Interviewer: The binder covers a surface where exposed loops, mixing charged and hydrophobic side chains, meet helices. The target is a bacterial CoA-binding domain-containing protein, and the binder is a 70-residue minibinder.

Target: MSNIARILQDSRIIAIVGMSDKPERASHEVADYLLRHGYRVLPVNPALAGRDVLGQRAYATLTQAAAAVAPARIDIVDCFRKPADILPIAEEAIAVKAGCLWLQLDVINEEAAQLARAAGLDVVMDHCTKIEHRKLAVAA

Starting binder: LEEFLRKLAATEEEFAQIPPSDSKAIEDLEFDYQLSKKMFEKDVQLDRAIADAEANGPAGLEELQAVLNQ

Predicted starting complex, target first:
């Protein structure tokens, strides 16, 4: 079983950093898909804080999302942000003791990845959580 | 294909509303568009591999496995 497969199968709570309220955006489609497949989804975007998106309360920061689900942890920090914006997100994911730093398609930041791995997080880059979950469903 | 064309039309309308001088907003929208496009391409690739596997038996399974291993 691949590392990606294990991460998706073992996870329950996924924070979506860079969540959009526009249905045509990738982050919105992925959030909708994950909710339909049994994951708890925590939208994270300062611009949406305090609003509901797909019926889920949005949080301004990953720290606030983590506090809302404590004592459970955030299993996957699913990042829909440009590579240059990833390092602060990785630092926050480490601080809240998330399980995995997950960077979406074409999002790569080796510095953030090394920092997260050194802190004990799993790291996935340049993959889509929705696509990888679909692959697992097909293989089953 | 219809779903992606709808997304493209919505994105073009959004680009038209951004002042050309707002380079950050343009870059952010471009990032969002490219991510949506790449996800659509991956979805279509997987859809085709599944359909081929259902139609072509063992030969289709080899192609599906190649896609799953990406």
């Amino acid at each position: 079983m691949s590392n990606i497969a294990r991460i998706l199968q073992d996870s329950r709570i996924i924070a979506i950093v860079g969540m959009s309220d526009k249905p045509e955006r990738a982050s919105h489609e992925v959030a909708d898909y994950l909710l339909r497949h049994g994951y708890r989804v925590l939208p994270v975007n300062p611009a949406l804080a305090g609003r509901d998106v797909l019926g889920q309360r949005a949080y301004a920061t990953l720290t606030q999302a983590a506090a809302a689900v404590a004592p459970a942890r955030i299993d996957i920090v699913d990042c829909f942000r440009k590579p240059a914006d990833i390092l602060p997100i990785a630092e926050e994911a480490i601080a809240v003791k998330a399980g995995c730093l997950w960077l979406q398609l074409d999002v790569i930041n080796e510095e953030a990845a090394q920092l997260a791995r050194a802190a004990g997080l799993d790291v996935v880059m340049d993959h889509c959580t929705k696509i990888e979950h679909r692959k697992l469903a097909v293989a089953a | 294909l219809e779903e992606f064309l709808r997304k493209l039309a919505a994105t073009e309308e959004e680009f038209a509303q951004i002042p050309p001088s707002d380079s950050k907003a343009i870059e952010d929208l471009e990032f969002d568009y490219q991510l949506s496009k790449k996800m659509f391409e991956k979805d279509v690739q997987l859809d085709r591999a599944i359909a081929d596997a259902e139609a072509n038996g063992p030969a289709g399974l080899e192609e599906l496995q190649a896609v799953l291993n990406q």

How do they fit together?

Designer: The binder's second helix runs along that surface, flanked by its first and third. All structures and binding effects here are computed, not measured.

Interviewer: What do K7N and E14W in the first helix do, with F31M in the second?

Designer: The design underperforms the start in silico. The binder loses salt bridges to the target's Glu29 and Arg25. Its flexible Met31 still meets the target's Arg81 and Lys82, but misses Phe80 and Val107, which the phenylalanine ring reached.

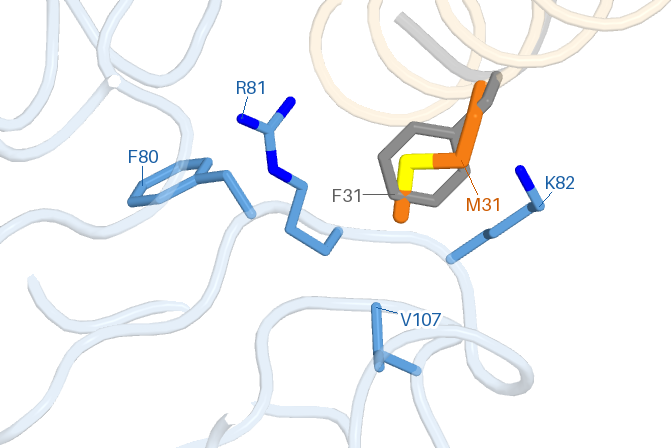
F31M beside the target's Phe80, Arg81, Lys82 and Val107, with the old side chain gray, the new one orange and target residues blue. In every panel, a dashed line is a polar contact in that particular model; the text follows the consensus of the predictions, so the two can differ.

Interviewer: And F31Y with M39V, both in the second helix?

Designer: They are predicted to impair binding. The binder's Tyr31 hydrogen-bonds to the backbone of the target's Arg81 but loses Phe80. The shorter valine keeps the target's Cys128 while giving up Ala26 and Glu29. Lost packing may outweigh the new bond.

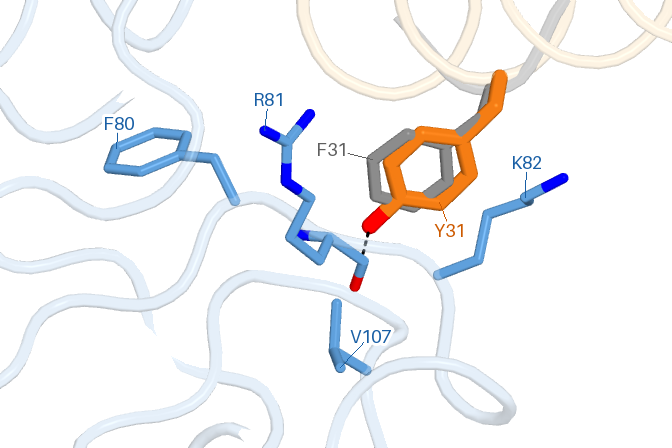
F31Y beside the target's Phe80, Arg81, Lys82 and Val107.

Interviewer: What about F15L in the first helix and E63H in the third?

Designer: This design outperforms the start in silico and becomes the running best. Neither position touches the target steadily, before or after, so their contacts don't explain the gain.

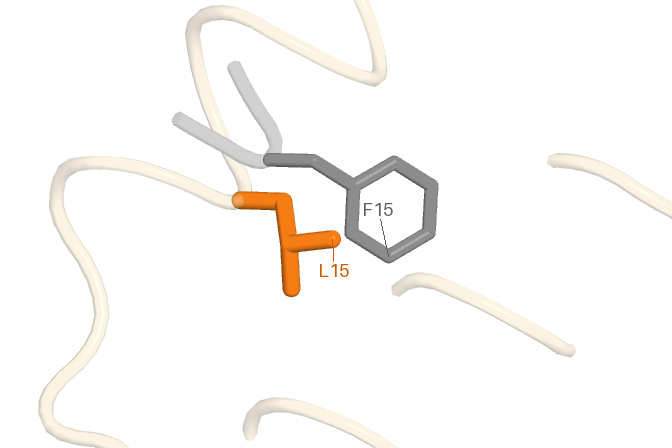
F15L, with no target residue close enough to draw.

Interviewer: How about L46E in the second helix, with Q70L at the tail?

Designer: The design is far less likely than the running best to bind, by the model. The binder's Leu46 lay against the target's Arg134, while its Gln70 only grazed His127 and Lys135. The mutant can't be placed reliably, so the cause is unclear.

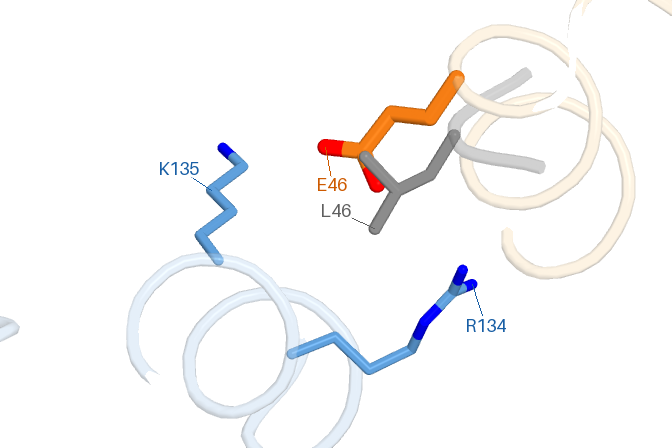
L46E near the target's Arg134 and Lys135.

Interviewer: Suppose the second helix takes L29Y, F31Y and K38Y.

Designer: That underperforms badly in silico. The binder's Tyr29 gains a hydrogen bond to the target's Arg25, but its Tyr31 misses Phe80 and Val107. Its uncharged Tyr38 cannot preserve the lysine's salt bridge to the target's Asp106.

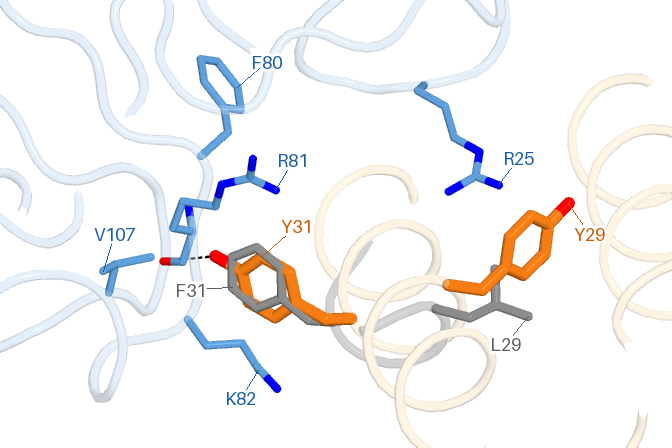
F31Y and L29Y with the target's Arg25, Phe80, Arg81, Lys82 and Val107.

Interviewer: What follows from L35A and L46Y in the second helix, plus L64F in the third?

Designer: They are predicted to impair binding severely. The binder's Leu35 nestled among the target's Ala26, Phe80, Gln104 and Leu105; alanine only brushes Ala26, probably leaving a gap. Both new rings keep their predecessors' partners, and tyrosine adds the target's Lys135.

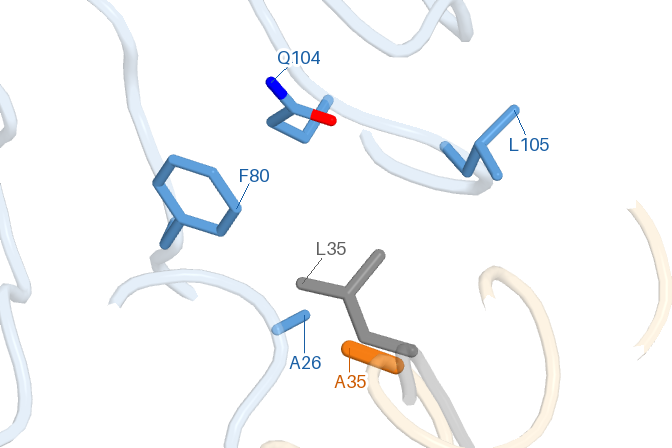
L35A amid the target's Ala26, Phe80, Gln104 and Leu105.

Interviewer: And D32Q, S36V and Q45E, along the second helix?

Designer: Together they are predicted to improve binding, giving a new running best. The binder's Val36 replaces serine's hydrogen bond to the backbone of the target's Ala26 with nonpolar contact, which may suit that small hydrophobic residue. Its Gln32 stays against the target's Arg25, and its Glu45 has no steady partner. No mutation can take sole credit.

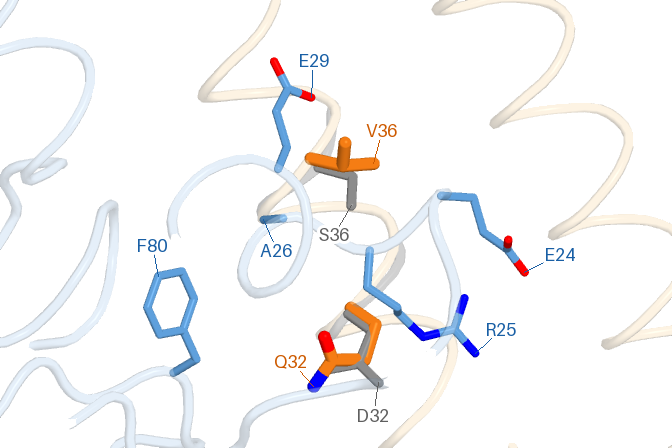
S36V and D32Q near the target's Glu24, Arg25, Ala26, Glu29 and Phe80.

Interviewer: What of T11G in the first helix, with L46I?

Designer: By the model, binding becomes less likely. Glycine removes a faint contact with the target's Glu24 and Arg25. Isoleucine keeps the target's Arg134 and adds Lys135, but the binder's Asp43 loses Ile131. Glycine may also loosen the helix.

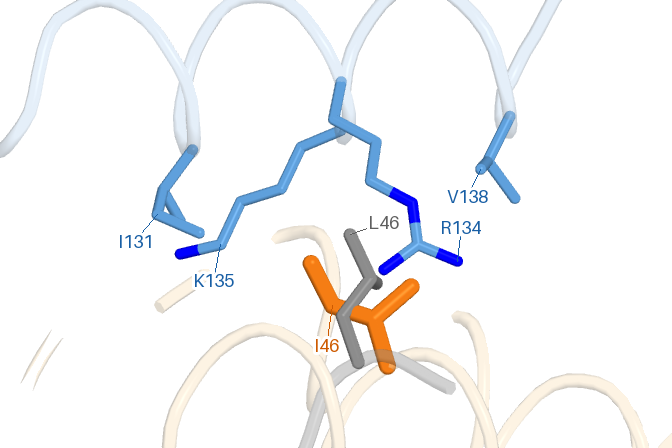
L46I near the target's Ile131, Arg134, Lys135 and Val138.

Interviewer: Consider A10E and E14R in the first helix, L35A, and L68E in the third.

Designer: The design underperforms by a wide margin in silico. The binder's Glu10 faces a like charge in the target's Glu24. Its Arg14 pairs with Glu24, but meets positive Lys22 and Arg25, formerly salt-bridge partners. Alanine again sheds leucine's packing, and the binder's Glu68 loses the target's Val138.

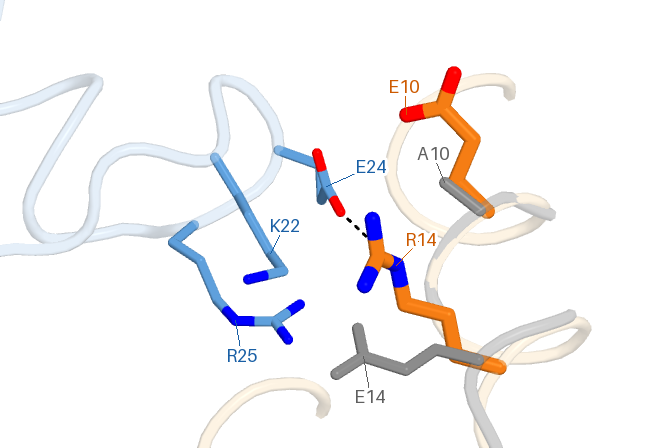
E14R and A10E by the target's Lys22, Glu24 and Arg25.

Interviewer: What about K24E and F40Y, in the second helix?

Designer: Predicted binding is about the same, so the running best stays. Neither position holds a steady target contact, with the old side chains or the new.

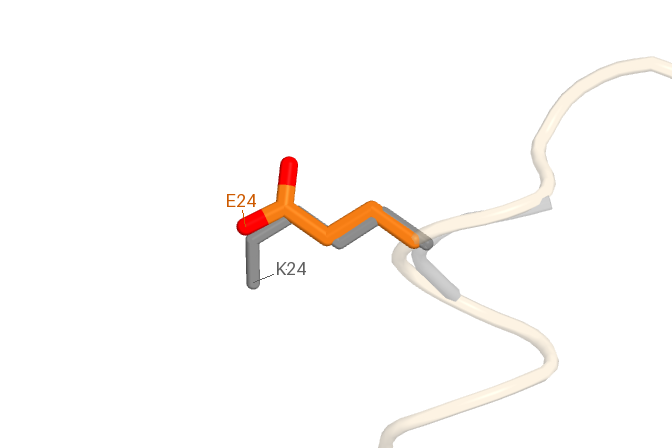
K24E, with no target residue near enough to show.

Interviewer: And E14Q, with I50M in the second helix and L64M and L68K in the third?

Designer: This design underperforms in silico. The binder's neutral Gln14 hydrogen-bonds to the target's Glu24 and Arg25, but the salt bridges to Lys22 and Arg25 go. Both methionines keep the target's Val138, whereas lysine leaves it, thinning the hydrophobic cover there.

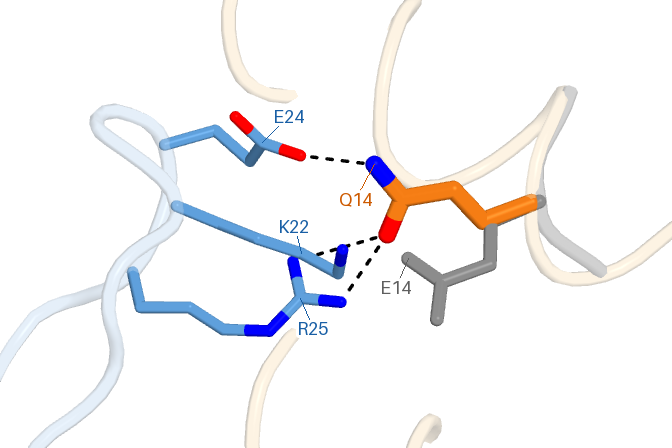
E14Q by the target's Lys22, Glu24 and Arg25.

Interviewer: How do L29I, F31W, L46M and I50Y fare in the second helix?

Designer: They make binding much less likely, by the model. The binder's bulkier Trp31 misses the target's Val107, and its Asp43 loses Ile131. The other new side chains retain their contacts, with methionine adding the target's Lys135, so contacts explain little of so large a drop.

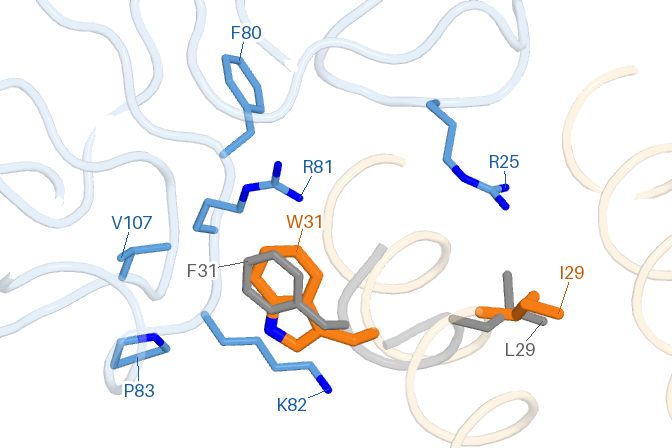
F31W and L29I with the target's Arg25, Phe80, Arg81, Lys82, Pro83 and Val107.

Interviewer: Take L1Q at the amino terminus, A10I, and S23T and F40Y in the second helix.

Designer: That outperforms the running best in silico and replaces it. The binder's Ile10 offers the target's Glu24 more surface than alanine did, and its Tyr40 now rests against and hydrogen-bonds to Glu29. The other mutations make no steady contact. F40Y found no partner alongside K24E, so its role may depend on context.

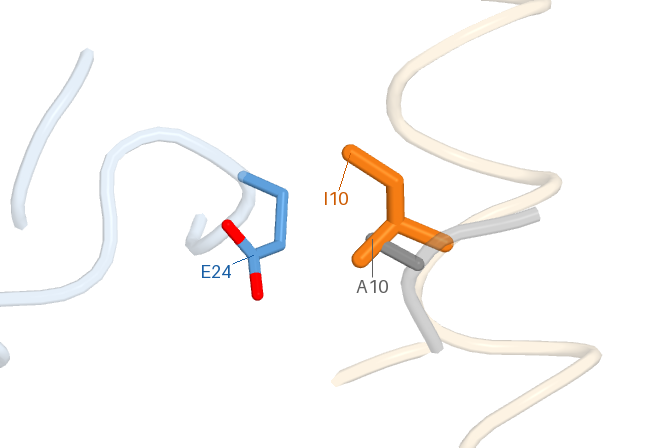
A10I beside the target's Glu24.

Interviewer: What happens with E14Y, L35F and L64V?

Designer: A large loss of binding is predicted. Tyrosine forfeits the salt bridges to the target's Lys22 and Arg25, and valine scarcely reaches Val138. The binder's Phe35 keeps leucine's partners and adds the target's Gln104, but its Phe31 loses Phe80, perhaps through crowding.

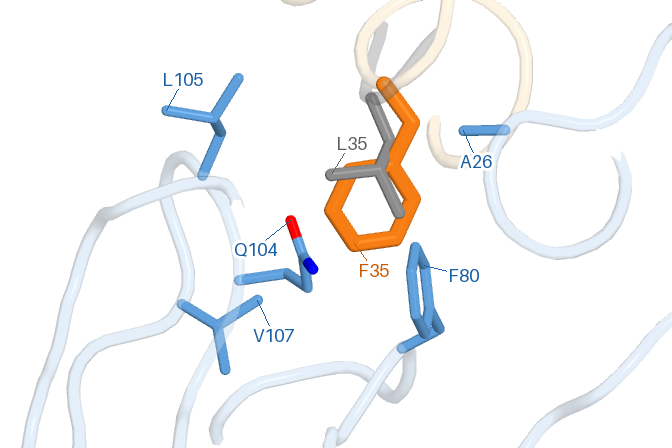
L35F amid the target's Ala26, Phe80, Gln104, Leu105 and Val107.

Interviewer: And E27W, K38V and L46E in the second helix, with L68I?

Designer: In silico, the design underperforms heavily. Tryptophan and valine remove salt bridges to the target's Lys82 and Asp106, respectively, and isoleucine trades Lys135 for Ala139. The binder's Glu46 forms a salt bridge with the target's Arg134, but its Asp43 loses both Ile131 and a hydrogen bond to Arg134's backbone.

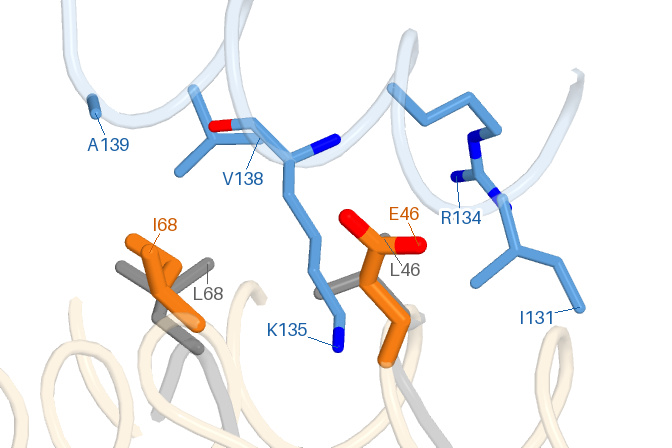
L68I and L46E near the target's Ile131, Arg134, Lys135, Val138 and Ala139.

Interviewer: What about L29W, F31W and D43Y, in the second helix?

Designer: They are predicted to impair binding. The binder's Trp29 has no steady partner, and its Trp31 again misses the target's Val107. Tyrosine touches the target's Lys130 and Arg134, but lacks the charge that let aspartate form salt bridges with them.

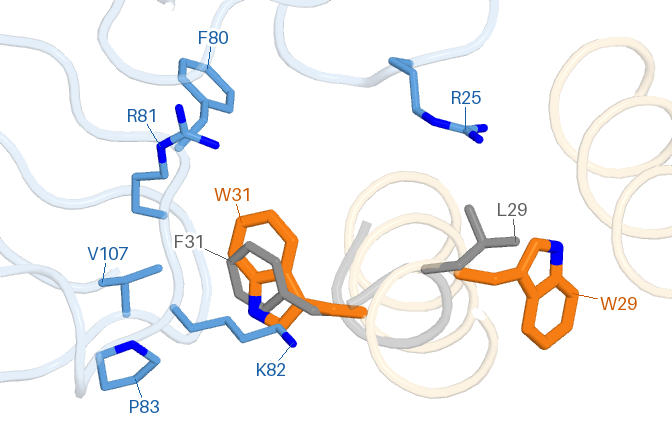
F31W and L29W with the target's Arg25, Phe80, Arg81, Lys82, Pro83 and Val107.

Interviewer: And E14A, F31L, Q32I and L35K?

Designer: This design is far less likely to bind, by the model. The binder's Ala14 and Leu31 lose all steady target contact, though its Ile32 keeps Arg25. Its Lys35 hydrogen-bonds to the backbone of the target's Leu105 but gives up leucine's packing; a charge probably suits that hydrophobic spot poorly.

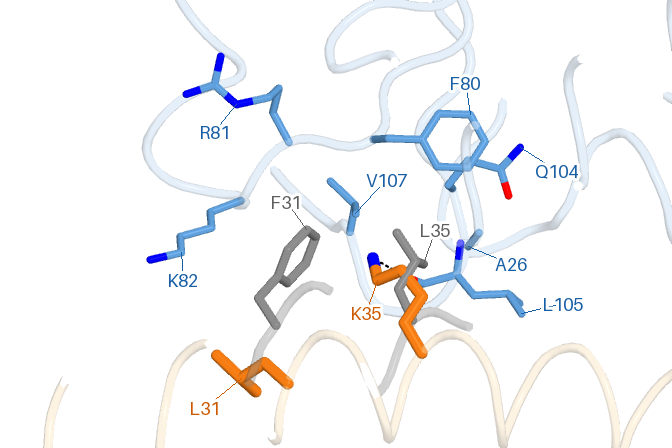
L35K and F31L by the target's Ala26, Phe80, Arg81, Lys82, Gln104, Leu105 and Val107.

Interviewer: Which design is best overall?

Designer: The one carrying L1Q, A10I, F15L, S23T, D32Q, S36V, F40Y, Q45E and E63H. It far outperforms the start in silico, with a confidently predicted interface.

Final binder: QEEFLRKLAITEEELAQIPPSDTKAIEDLEFQYQLVKKMYEKDVELDRAIADAEANGPAGLEHLQAVLNQ

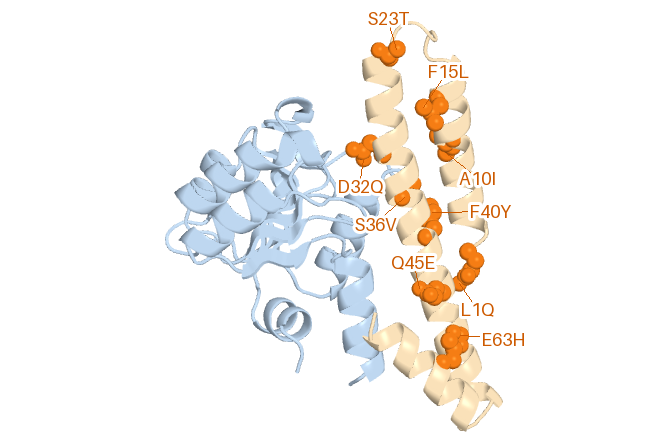
The final complex, with the target pale blue, the binder pale orange and side chains that differ from the start as orange spheres.

Interviewer: What does this target want from a binder?

Designer: Mutations came in groups, so single-position lessons are inferences. The predictions favor a hydrophobic center: the binder's Phe31 against the target's Phe80 and Val107, its Leu35 among Ala26, Phe80 and Leu105, and its Met39 reaching Cys128. They also favor the binder's Leu46 against the target's Arg134, and its Ile50, Leu64 and Leu68 over Val138.

Around these, they favor matched charges: the binder's Glu14 with the target's Lys22 and Arg25, its Lys7 with Glu29, its Glu27 and Asp28 with Lys82, its Lys38 with Asp106, and its Asp43 and Asp47 with Arg134. The improved designs also bring in the binder's Ile10, Val36 and Tyr40, beside the target's Glu24, Ala26 and Glu29.

The predictions argue against shrinking, enlarging or charging the central hydrophobic residues, and against removing or reversing the paired charges, even when a new hydrogen bond appears in exchange.